Designing a minibinder for a PIG-L family deacetylase

The target is a PIG-L family deacetylase from Bacteroidota, possibly just one domain of it. Its binding site is largely helical, with aromatic and aliphatic patches among acidic and basic side chains.

Target sequence: MKHRALLIIIAMISACSGSNVDYKKIAAFQENSVPELTMDISDTTRVLAIFPHADDETIAGGLILYLKQKGAAIHLLTLCEHNEMRMNELNCSAEKLGIENVEVSGFVNNSWEDIMNNNISFWYDNKDSIKQTITNKIQQFKPHILITYDSEIGGYGHPEHLVSAELTEDIFLENSENPGFAPEHLLQITLTDELENFLVASSPAYEPTKKLTGSSGLPAPDFALDIRQYWPDKNQAALCHKSQFKTLNKFYIVYEEENRDNHINAFSREYYRVISNF

The binder has 94 residues, forming a leading loop and three helices.

Starting sequence: RRRRRRRLGGMTPAERRKRGAPKRAKRSEKAERLLMALFAALEAKEKAEDELEDLEDDDDEEAEERKEELEDQIDMLDAKIERLLAELEEALDS

Predicted starting complex, target first:
């Protein structure tokens, strides 16, 4: 009786152990050799974040809060329109991040029937329209800084992340010698190699997208930003997206209060690849 | 030129073109469309699984009907994902 009860308890503990977060291990995934951000930001600096979905802005939440604290004017272009609930969540998040203007373009996500019928090429068939939408916003707002996903994987391999980042990068490169083109820096969200392996490399789309782009993975970061002081507000912005909580939790964009200190210390920095127009 | 601008690091547009941007022009349209189809199916499955998990402790008749519907949707998506992965692998290897 006693030995069988002990063995059952040991087996149950072993079966459940896979859900525990090892924050000490994750904290070691930081790369201290990546230099800290040294940007010249003022109250005349204009920033445009460009993302496909409501909730994407939270991934750059630390950088956005940092730039706002330095006095920058921050606009968000969200390319996909969802429903009223998702739009309310986006407005809640933008307020928490200090984003003063949110523009939503009316591109759509796929329905169940679209998926089952392979009628899901909407983004591919509309790349020119999406590119023109991004171009128009840049021309109207004249931002100095652009913030996007990386153009090599698109975060965890979401094709709409990839396409939006690639189109923005193409605009930036094509206009680099145009004297009327205001953007000076393109900042693309990325990760260290160990954070990439931990957070995104297990996504089913990661390897196919990597093969499609011919990349070796996410781009190496050019700078890091210590975001520990911004995590409370970043977390509050992410919690606005109630309908997306499970996804945001999976990528460690939200935390429970009981884990606050461990989470902040483990995910202490945001990382960016930079293309500069000089 | 502006002498006071801080060097942020990274690369110039010319360096970026040299290192990576040309690869986009050579991608298969078929492979790109299949990847979009694959991800849409994967995302739909994950959302169905999340909703199924949320209903786990709900025993009323309406919840039981929804659970069965979600389970059927997941089965259909699994079959579609398997096919899309095979088609995508062929398209990427061609």
């Amino acid at each position: 009786m006693k030995h069988r009860a002990l063995l059952i308890i040991i087996a149950m503990i072993s079966a459940c152990s896979g859900s525990n977060v090892d924050y000490k291990k994750i904290a070691a995934f930081q790369e201290n050799s990546v230099p800290e951000l040294t940007m010249d930001i003022s109250d005349t600096t204009r920033v445009l974040a460009i993302f496909p979905h409501a909730d994407d802005e939270t991934i750059a939440g630390g950088l956005i809060l940092y730039l706002k604290q330095k006095g920058a004017a921050i606009h968000l272009l969200t390319l996909c329109e969802h429903n009223e609930m998702r739009m309310n969540e986006l407005n809640c998040s933008a307020e928490k991040l200090g984003i003063e203007n949110v523009e939503v373009s009316g591109f759509v996500n796929n329905s169940w029937e679209d998926i089952m019928n392979n009628n899901i090429s909407f983004w591919y068939d509309n790349k020119d329209s999406i590119k023109q939408t991004i171009t128009n916003k840049i021309q109207q707002f004249k931002p100095h800084i652009l913030i996007t996903y990386d153009s090599e994987i698109g975060g965890y391999g979401h094709p709409e992340h990839l396409v939006s980042a690639e189109l923005t990068e193409d605009i930036f490169l094509e206009n680099s010698e145009n004297p009327g083109f205001a953007p000076e820096h393109l900042l693309q969200i990325t990760l260290t190699d160990e954070l990439e392996n931990f957070l995104v490399a297990s996504s089913p789309a990661y390897e196919p997208t990597k093969k499609l782009t011919g990349s070796s993975g996410l781009p190496a970061p050019d700078f890091a930003l210590d975001i520990r002081q911004y995590w409370p507000d970043k977390n509050q912005a992410a919690l606005c997206h109630k309908s997306q909580f499970k996804t945001l939790n999976k990528f460690y964009i939200v935390y429970e209060e009981e884990n606050r200190d461990n989470h902040i210390n483990a995910f202490s920095r945001e990382y960016y690849r930079v293309i500069s127009n000089f | 030129r502006r002498r006071r601008r801080r060097r942020l690091g990274g690369m110039t547009p010319a360096e970026r073109r040299k290192r990576g941007a040309p690869k986009r022009a050579k991608r298969s349209e078929k492979a790109e469309r299949l990847l979009m189809a694959l991800f849409a199916a994967l995302e739909a499955k994950e959302k169905a699984e999340d909703e199924l998990e949320d209903l786990e402790d709900d025993d009323d008749e309406e919840a039981e009907e929804r659970k069965e519907e979600l389970e059927d949707q997941i089965d259909m998506l699994d079959a579609k994902i398997e096919r899309l992965l095979a088609e995508l692998e062929e398209a990427l290897d061609s």

All structures and outcomes here are computed, and none has been confirmed by experiment. Each candidate is compared with the parent, the best design so far. Residues numbered above 100 are the target's, and the rest are the binder's unless stated.

Is the interaction likely to be reinforced by threonine in place of Arg4, aspartate in place of Glu32 and phenylalanine in place of Leu77?

Prediction: No, likely left as is, and the parent stays. On helix 2, the shorter Asp32 keeps Tyr124 but loses Leu212 and a salt bridge to Lys127, suggesting that bridge is dispensable. On helix 3, Phe77 meets Trp112 as leucine did. Loop position 4 remains unengaged.

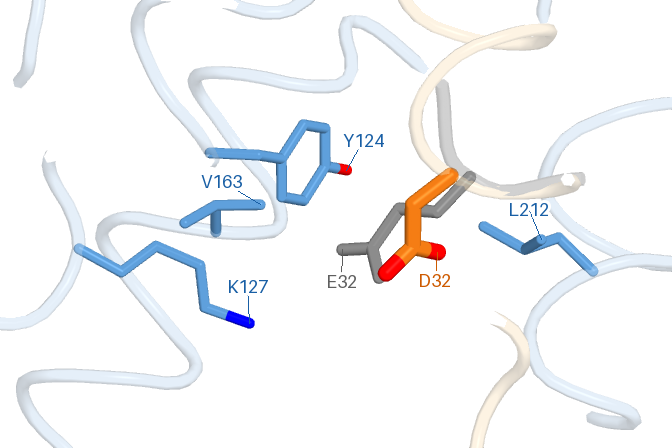
Aspartate in place of Glu32 near Tyr124, Lys127 and Leu212, with the old side chain gray, the new one orange and target residues blue. Dashes in these pictures mark polar contacts in a single prediction; the text follows the consensus of the predictions, so the two can differ.

Does affinity rise or fall with leucine in place of Arg6, phenylalanine in place of Arg16 and leucine in place of Glu29?

Prediction: Neither, so the parent stays. The pose shifts, and position 16 in helix 1 trades salt bridges with Glu152 and Glu169 for packing against Phe223, Val274 and Phe278. Leu6 finds Ile145 and His185, while Leu29 keeps Tyr124. The new nonpolar contacts may offset the lost polar ones.

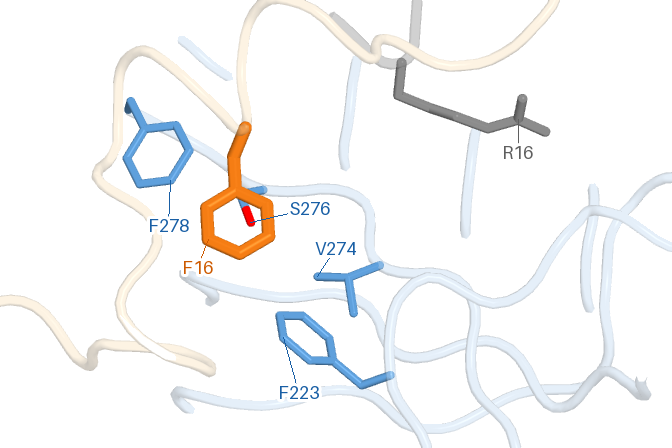
Phenylalanine in place of Arg16 near Phe223, Val274 and Phe278, with the old binder overlaid on the new pose.

How would alanine in place of Met11, phenylalanine in place of Arg17 and glycine in place of Arg27 change engagement?

Prediction: Engagement is unchanged, and the parent stays. Loop residue 11 hydrogen-bonds to Val274 and Ser276 through its backbone, which alanine does equally. Position 17 releases Leu173 and Ser176, position 27 releases Glu166 and Leu212, and Arg24 loses its salt bridges. New contacts from helix 2 to Ala205 may compensate.

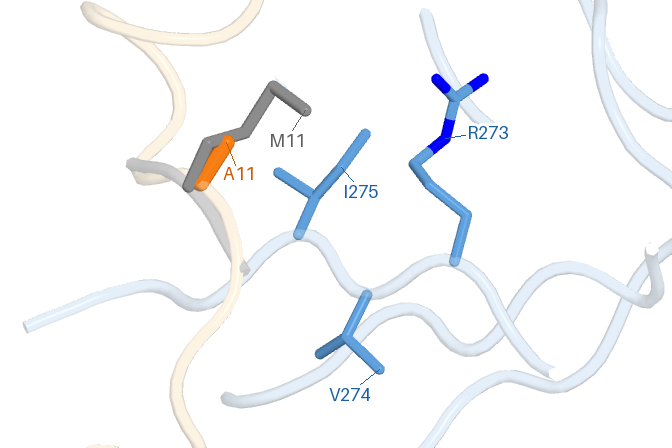
Alanine in place of Met11, beside Arg273, Val274 and Ile275.

Would isoleucine in place of Glu29, glutamine in place of Asp54 and alanine in place of Gln73 help or hurt?

Prediction: Neither, really, and the parent stays. At opposite ends of helix 2, Ile29 leaves Tyr124 and neutral Gln54 gives up the salt bridge with Lys246. Ala73 still touches Trp112. Neither lost contact appears essential.

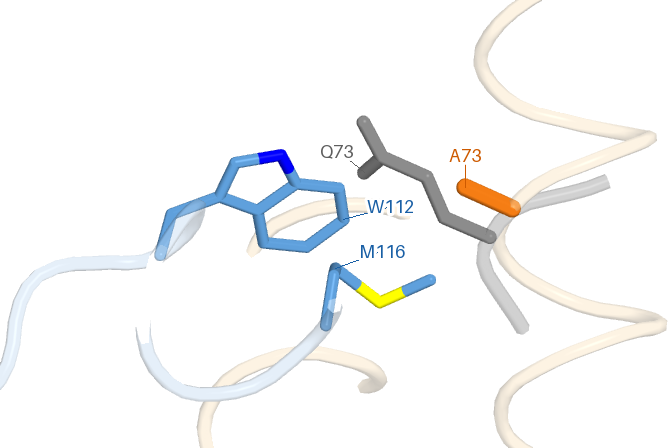
Alanine in place of Gln73, with Trp112 and Met116.

Could you tell me whether arginine in place of Gln73, phenylalanine in place of Met76 and alanine in place of Leu85 lower or raise affinity?

Prediction: Affinity rises, and this candidate becomes the parent. All three sit on helix 3. Arg73 keeps the Trp112 contact, Phe76 retains only Met116 of methionine's two partners, and Ala85 grazes the target's Leu7. Binder Leu35 and Leu38 now reach Pro208, so the benefit may come from how the helices settle.

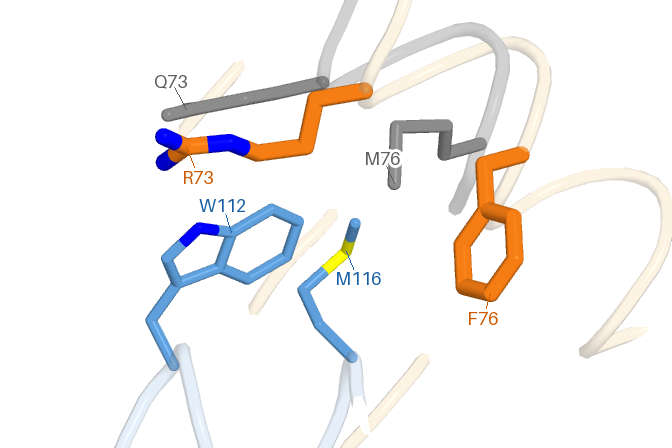
Phenylalanine in place of Met76 and arginine in place of Gln73, with Trp112 and Met116.

Is the interaction likely to be reinforced by lysine in place of Arg2, methionine in place of Arg24 and valine in place of Ala31?

Prediction: No, likely undermined, so the parent stays. Arg24 on helix 1 pairs with acidic Glu166, Glu169 and Asp170, whereas methionine can only pack nearby. Val31 meets Leu212 as Leu35 loses it, and Lys2 is unengaged. The missing charge may matter, although an earlier candidate tolerated losing Arg24's bridges.

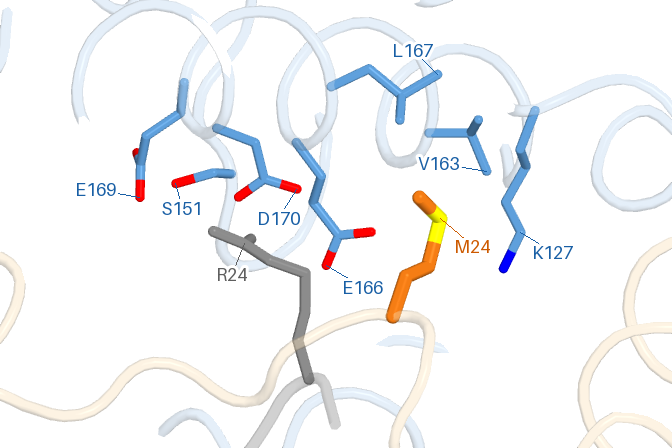
Methionine in place of Arg24, near Lys127, Glu166, Glu169 and Asp170.

Does the binder gain or lose affinity with alanine in place of Leu8, asparagine in place of Arg33, tryptophan in place of Phe76 and glutamine in place of Glu82?

Prediction: Neither, and the parent stays. Ala8 gives up the loop's nonpolar contacts with Phe223 and Val274, Asn33 exchanges the Asp125 salt bridge for contact with Ser121, and Gln82 leaves the target's Leu7. The larger Trp76 spans Trp112 and Met116, perhaps balancing those losses.

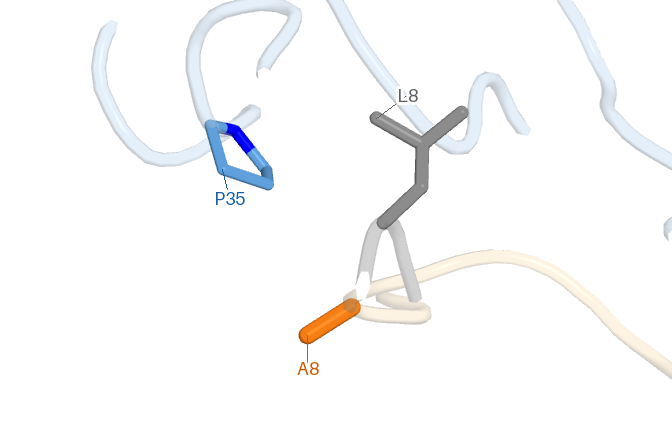
Alanine in place of Leu8 near the target's Pro35, with the old binder overlaid on the new pose.

How would leucine in place of Met11, tyrosine in place of Thr12, isoleucine in place of Arg73 and tryptophan in place of Ile81 change engagement?

Prediction: Engagement weakens, and the parent stays. The pose shifts: Leu11 meets His185 instead of bonding to Val274 and Ser276, and Tyr12 leaves Phe278. Ile73 keeps Trp112, while Trp81 makes no lasting contact. An earlier shift broke the same backbone bonds harmlessly, so the cause is unclear.

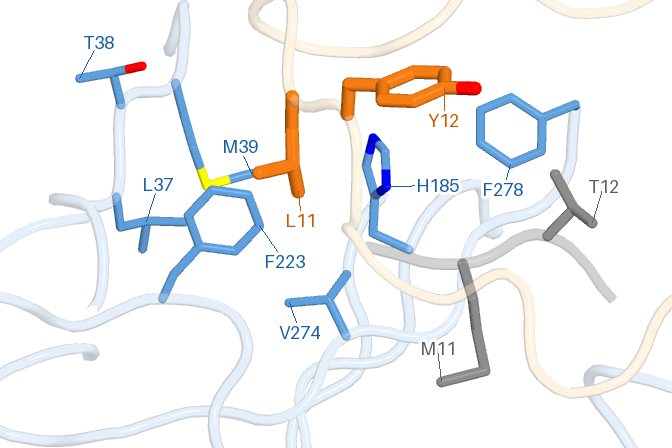
Leucine in place of Met11 and tyrosine in place of Thr12 near His185, Val274 and Phe278, with the old binder overlaid on the new pose.

Would valine in place of Ala37, glutamine in place of Glu43 and aspartate in place of Glu53 help or hurt?

Prediction: Neither, and the parent stays. Along helix 2, Val37 still rests on Ile120 and Gln43 still skims His158. The shorter Asp53 loses Lys246, again suggesting that one bridge to this lysine can be spared.

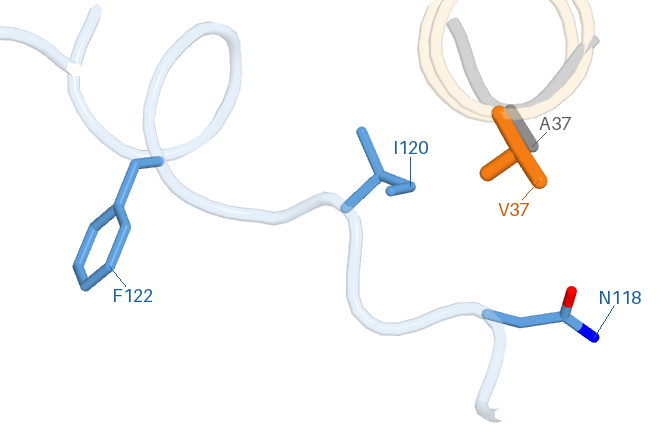
Valine in place of Ala37, beside Asn118, Ile120 and Phe122.

Relative to the parent, is affinity lost or gained with leucine in place of Pro13, glutamine in place of Met36 and methionine in place of Phe39?

Prediction: It is gained, making this the new parent. On helix 2, Gln36 keeps Tyr124 and Pro159, adds Phe122 and Trp123, and hydrogen-bonds to Glu160 and the Trp123 backbone. Its amide plausibly satisfies polar groups that methionine cannot, though it is not tested alone. Met39 keeps Tyr156, His158 and Pro159, and Leu13 on helix 1 trades Ile275 for Phe172.

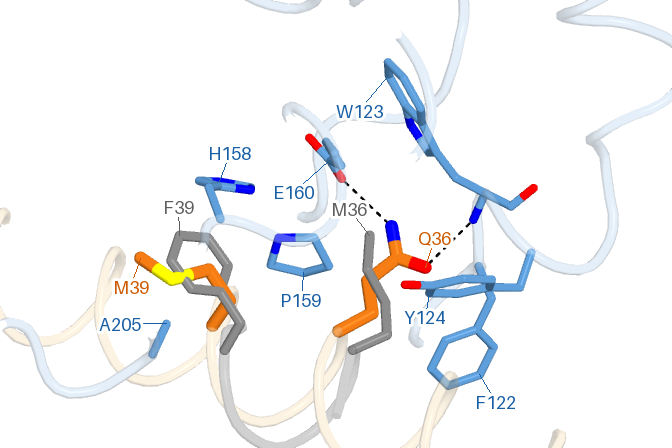
Glutamine in place of Met36 and methionine in place of Phe39, with Trp123, Tyr124, Pro159 and Glu160.

Is the interaction likely to be reinforced by phenylalanine in place of Gly10, alanine in place of Glu32 and asparagine in place of Asp58?

Prediction: No, likely left as is, and the parent stays. The pose shifts, with loop residue Phe10 lying against Phe223 and Val274. Ala32 keeps Tyr124 and Leu212 without the Lys127 bridge, further evidence that this position needs no charge. Position 58 stays clear of the target.

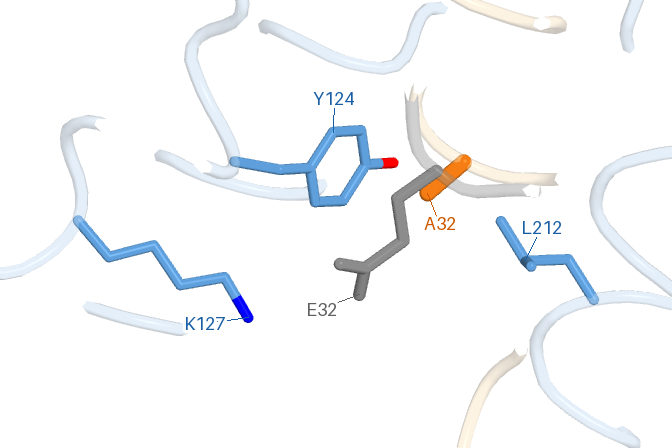
Alanine in place of Glu32, with Tyr124, Lys127 and Leu212.

Does affinity rise or fall with glutamate in place of Met11, Arg27 and Leu35, together with lysine in place of Leu13?

Prediction: It falls sharply, and the parent stays. No reliable pose emerges, so any explanation rests on the old contacts. Glu27 could repel its former partner Glu166, while Glu35 and Lys13 bring charge to positions that packed against Pro159 and Phe172, respectively. Position 11 had bonded to Val274 through its backbone.

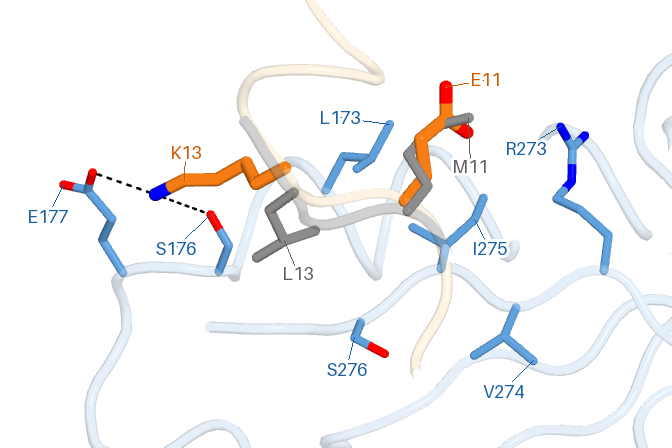
Lysine in place of Leu13 and glutamate in place of Met11, with Leu173, Ser176 and Val274.

How would tyrosine in place of Arg16, leucine in place of Arg27 and glutamate in place of Leu92 change engagement?

Prediction: It is unchanged, and the parent stays. Tyr16 abandons arginine's contacts, including both salt bridges. Leu27 swaps the Glu166 bridge for packing with Leu162, Leu212 and Thr213, so this loop position seems to accept a neutral residue. Glu92, at the end of helix 3, keeps Lys211 and Leu212 but loses Pro208.

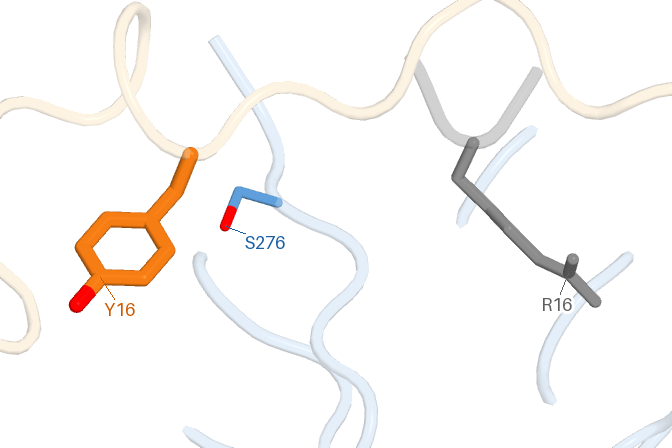
Tyrosine in place of Arg16 near Ser276, with the old binder overlaid on the new pose.

Would asparagine in place of Arg7, serine in place of Gly9, aspartate in place of Gly10 and glutamine in place of Ala21 help or hurt?

Prediction: Neither, so the parent stays. The three new loop residues make no lasting contact, and Gln21 only brushes Leu173. The pose shifts and Arg16 loses its salt bridges, suggesting this end of the binder has several comparable placements.

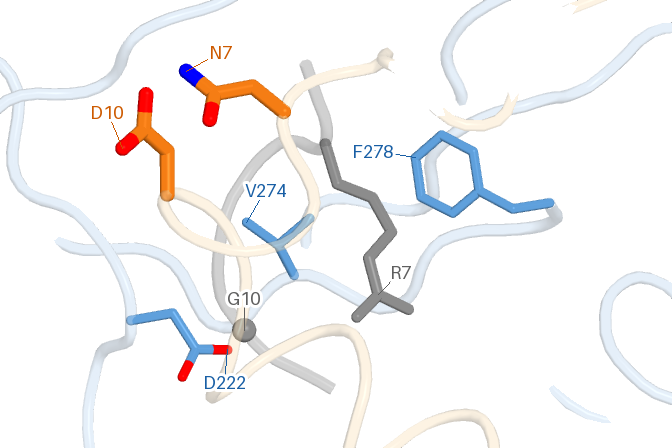
Asparagine in place of Arg7 and aspartate in place of Gly10, with Asp222, Val274 and Phe278.

Could you tell me whether leucine in place of Gly20, proline in place of Glu29, serine in place of Glu32 and lysine in place of Ala44 lower or raise affinity?

Prediction: They raise it, and this candidate becomes the parent. Pro29, at the start of helix 2 where proline is well tolerated, joins Ser32 against Tyr124, though Ser32 gives up Lys127 and Leu212. Lys44 reaches Ser111, Trp112 and Ile115, where alanine only grazed Ile115. Leu20 lightly touches Glu169 and Leu173. Added packing may explain the gain.

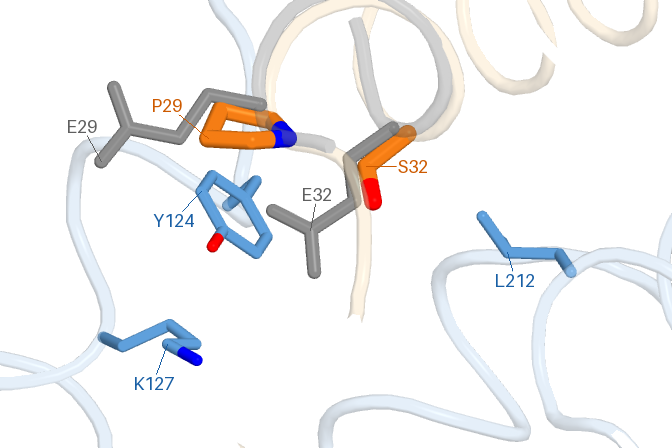
Serine in place of Glu32 and proline in place of Glu29, with Tyr124, Lys127 and Leu212.

Is the interaction likely to be reinforced by phenylalanine in place of Arg5, methionine in place of Arg17 and asparagine in place of Ser32?

Prediction: No, likely severely undermined, and the parent stays. The candidate cannot be placed with confidence. In the parent, Arg5 skims Phe278, Arg17 lies on Leu173 and Ser32 on Tyr124. These modest contacts do not explain the drop, especially as positions 17 and 32 accepted other changes.

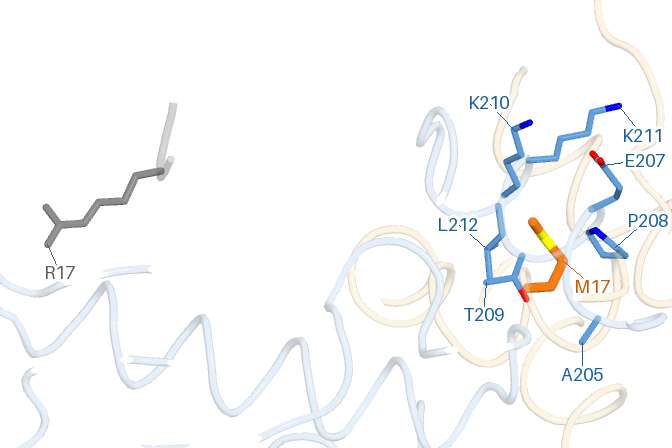
Methionine in place of Arg17, overlaid on the parent's pose, with Pro208, Thr209 and Leu212.

Does the binder gain or lose affinity with tyrosine in place of Arg19, phenylalanine in place of Leu38 and glutamate in place of Asp75?

Prediction: It gains affinity and becomes the parent. On helix 2, Phe38 reaches Pro204 where leucine had no lasting contact, and aromatic rings often pack well against proline. Nearby, Met39 and Glu43 settle against His158. Tyr19 and Glu75 stay off the target, making Phe38 a plausible but unproven source of the gain.

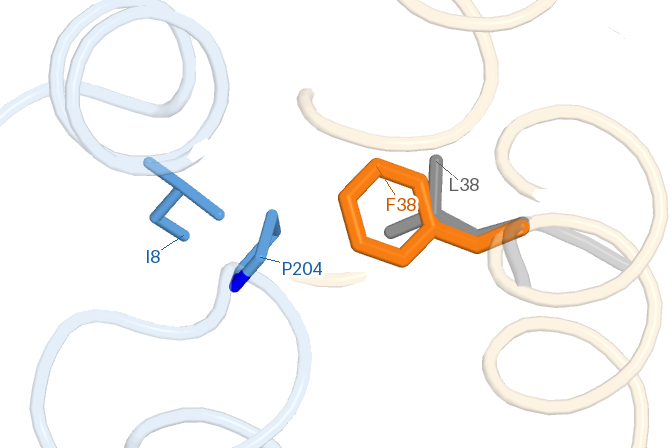
Phenylalanine in place of Leu38, with the target's Ile8 and Pro204.

This last candidate is the best overall, with a confidently modelled interface and far stronger predicted binding than the starting design.

Final sequence: RRRRRRRLGGMTLAERRKYLAPKRAKRSPKASRLLQAFMAALEKKEKAEDELEDLEDDDDEEAEERKEELEDRIEFLDAKIERLAAELEEALDS

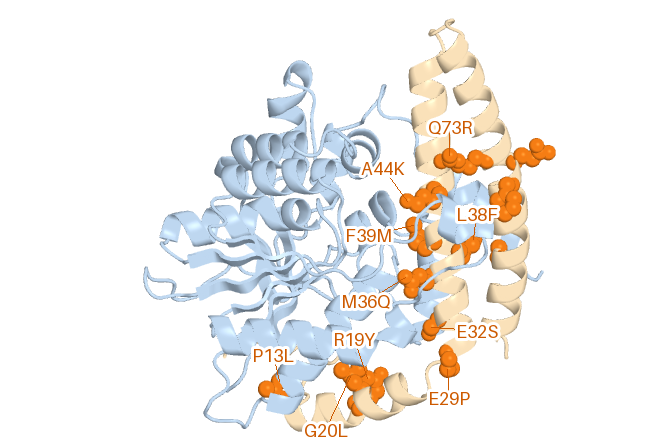
The final complex, with the target pale blue, the binder pale orange and side chains that differ from the start as orange spheres.

What does this target want from a binder? The predictions favor an interface centered on helix 2: nonpolar Leu35 and Met39 against Pro159, a hydrogen-bonding glutamine at 36 for Trp123 and Glu160, an aromatic at 38 for Pro204, and a long side chain at 44 for Ile115. Compact Pro29 and Ser32 suit Tyr124. On helix 3, they favor Arg73 and Phe76 over the Trp112 and Met116 patch, and on helix 1, Leu13 beside Leu173 and Arg24 facing the acidic cluster at Glu166.

Individual salt bridges from positions 16, 32, 53 and 54 look expendable. The predictions argue against charge at 13 and 35, an acid at 27 and removing the charge at 24. Because every change came in a group, these preferences remain inferences.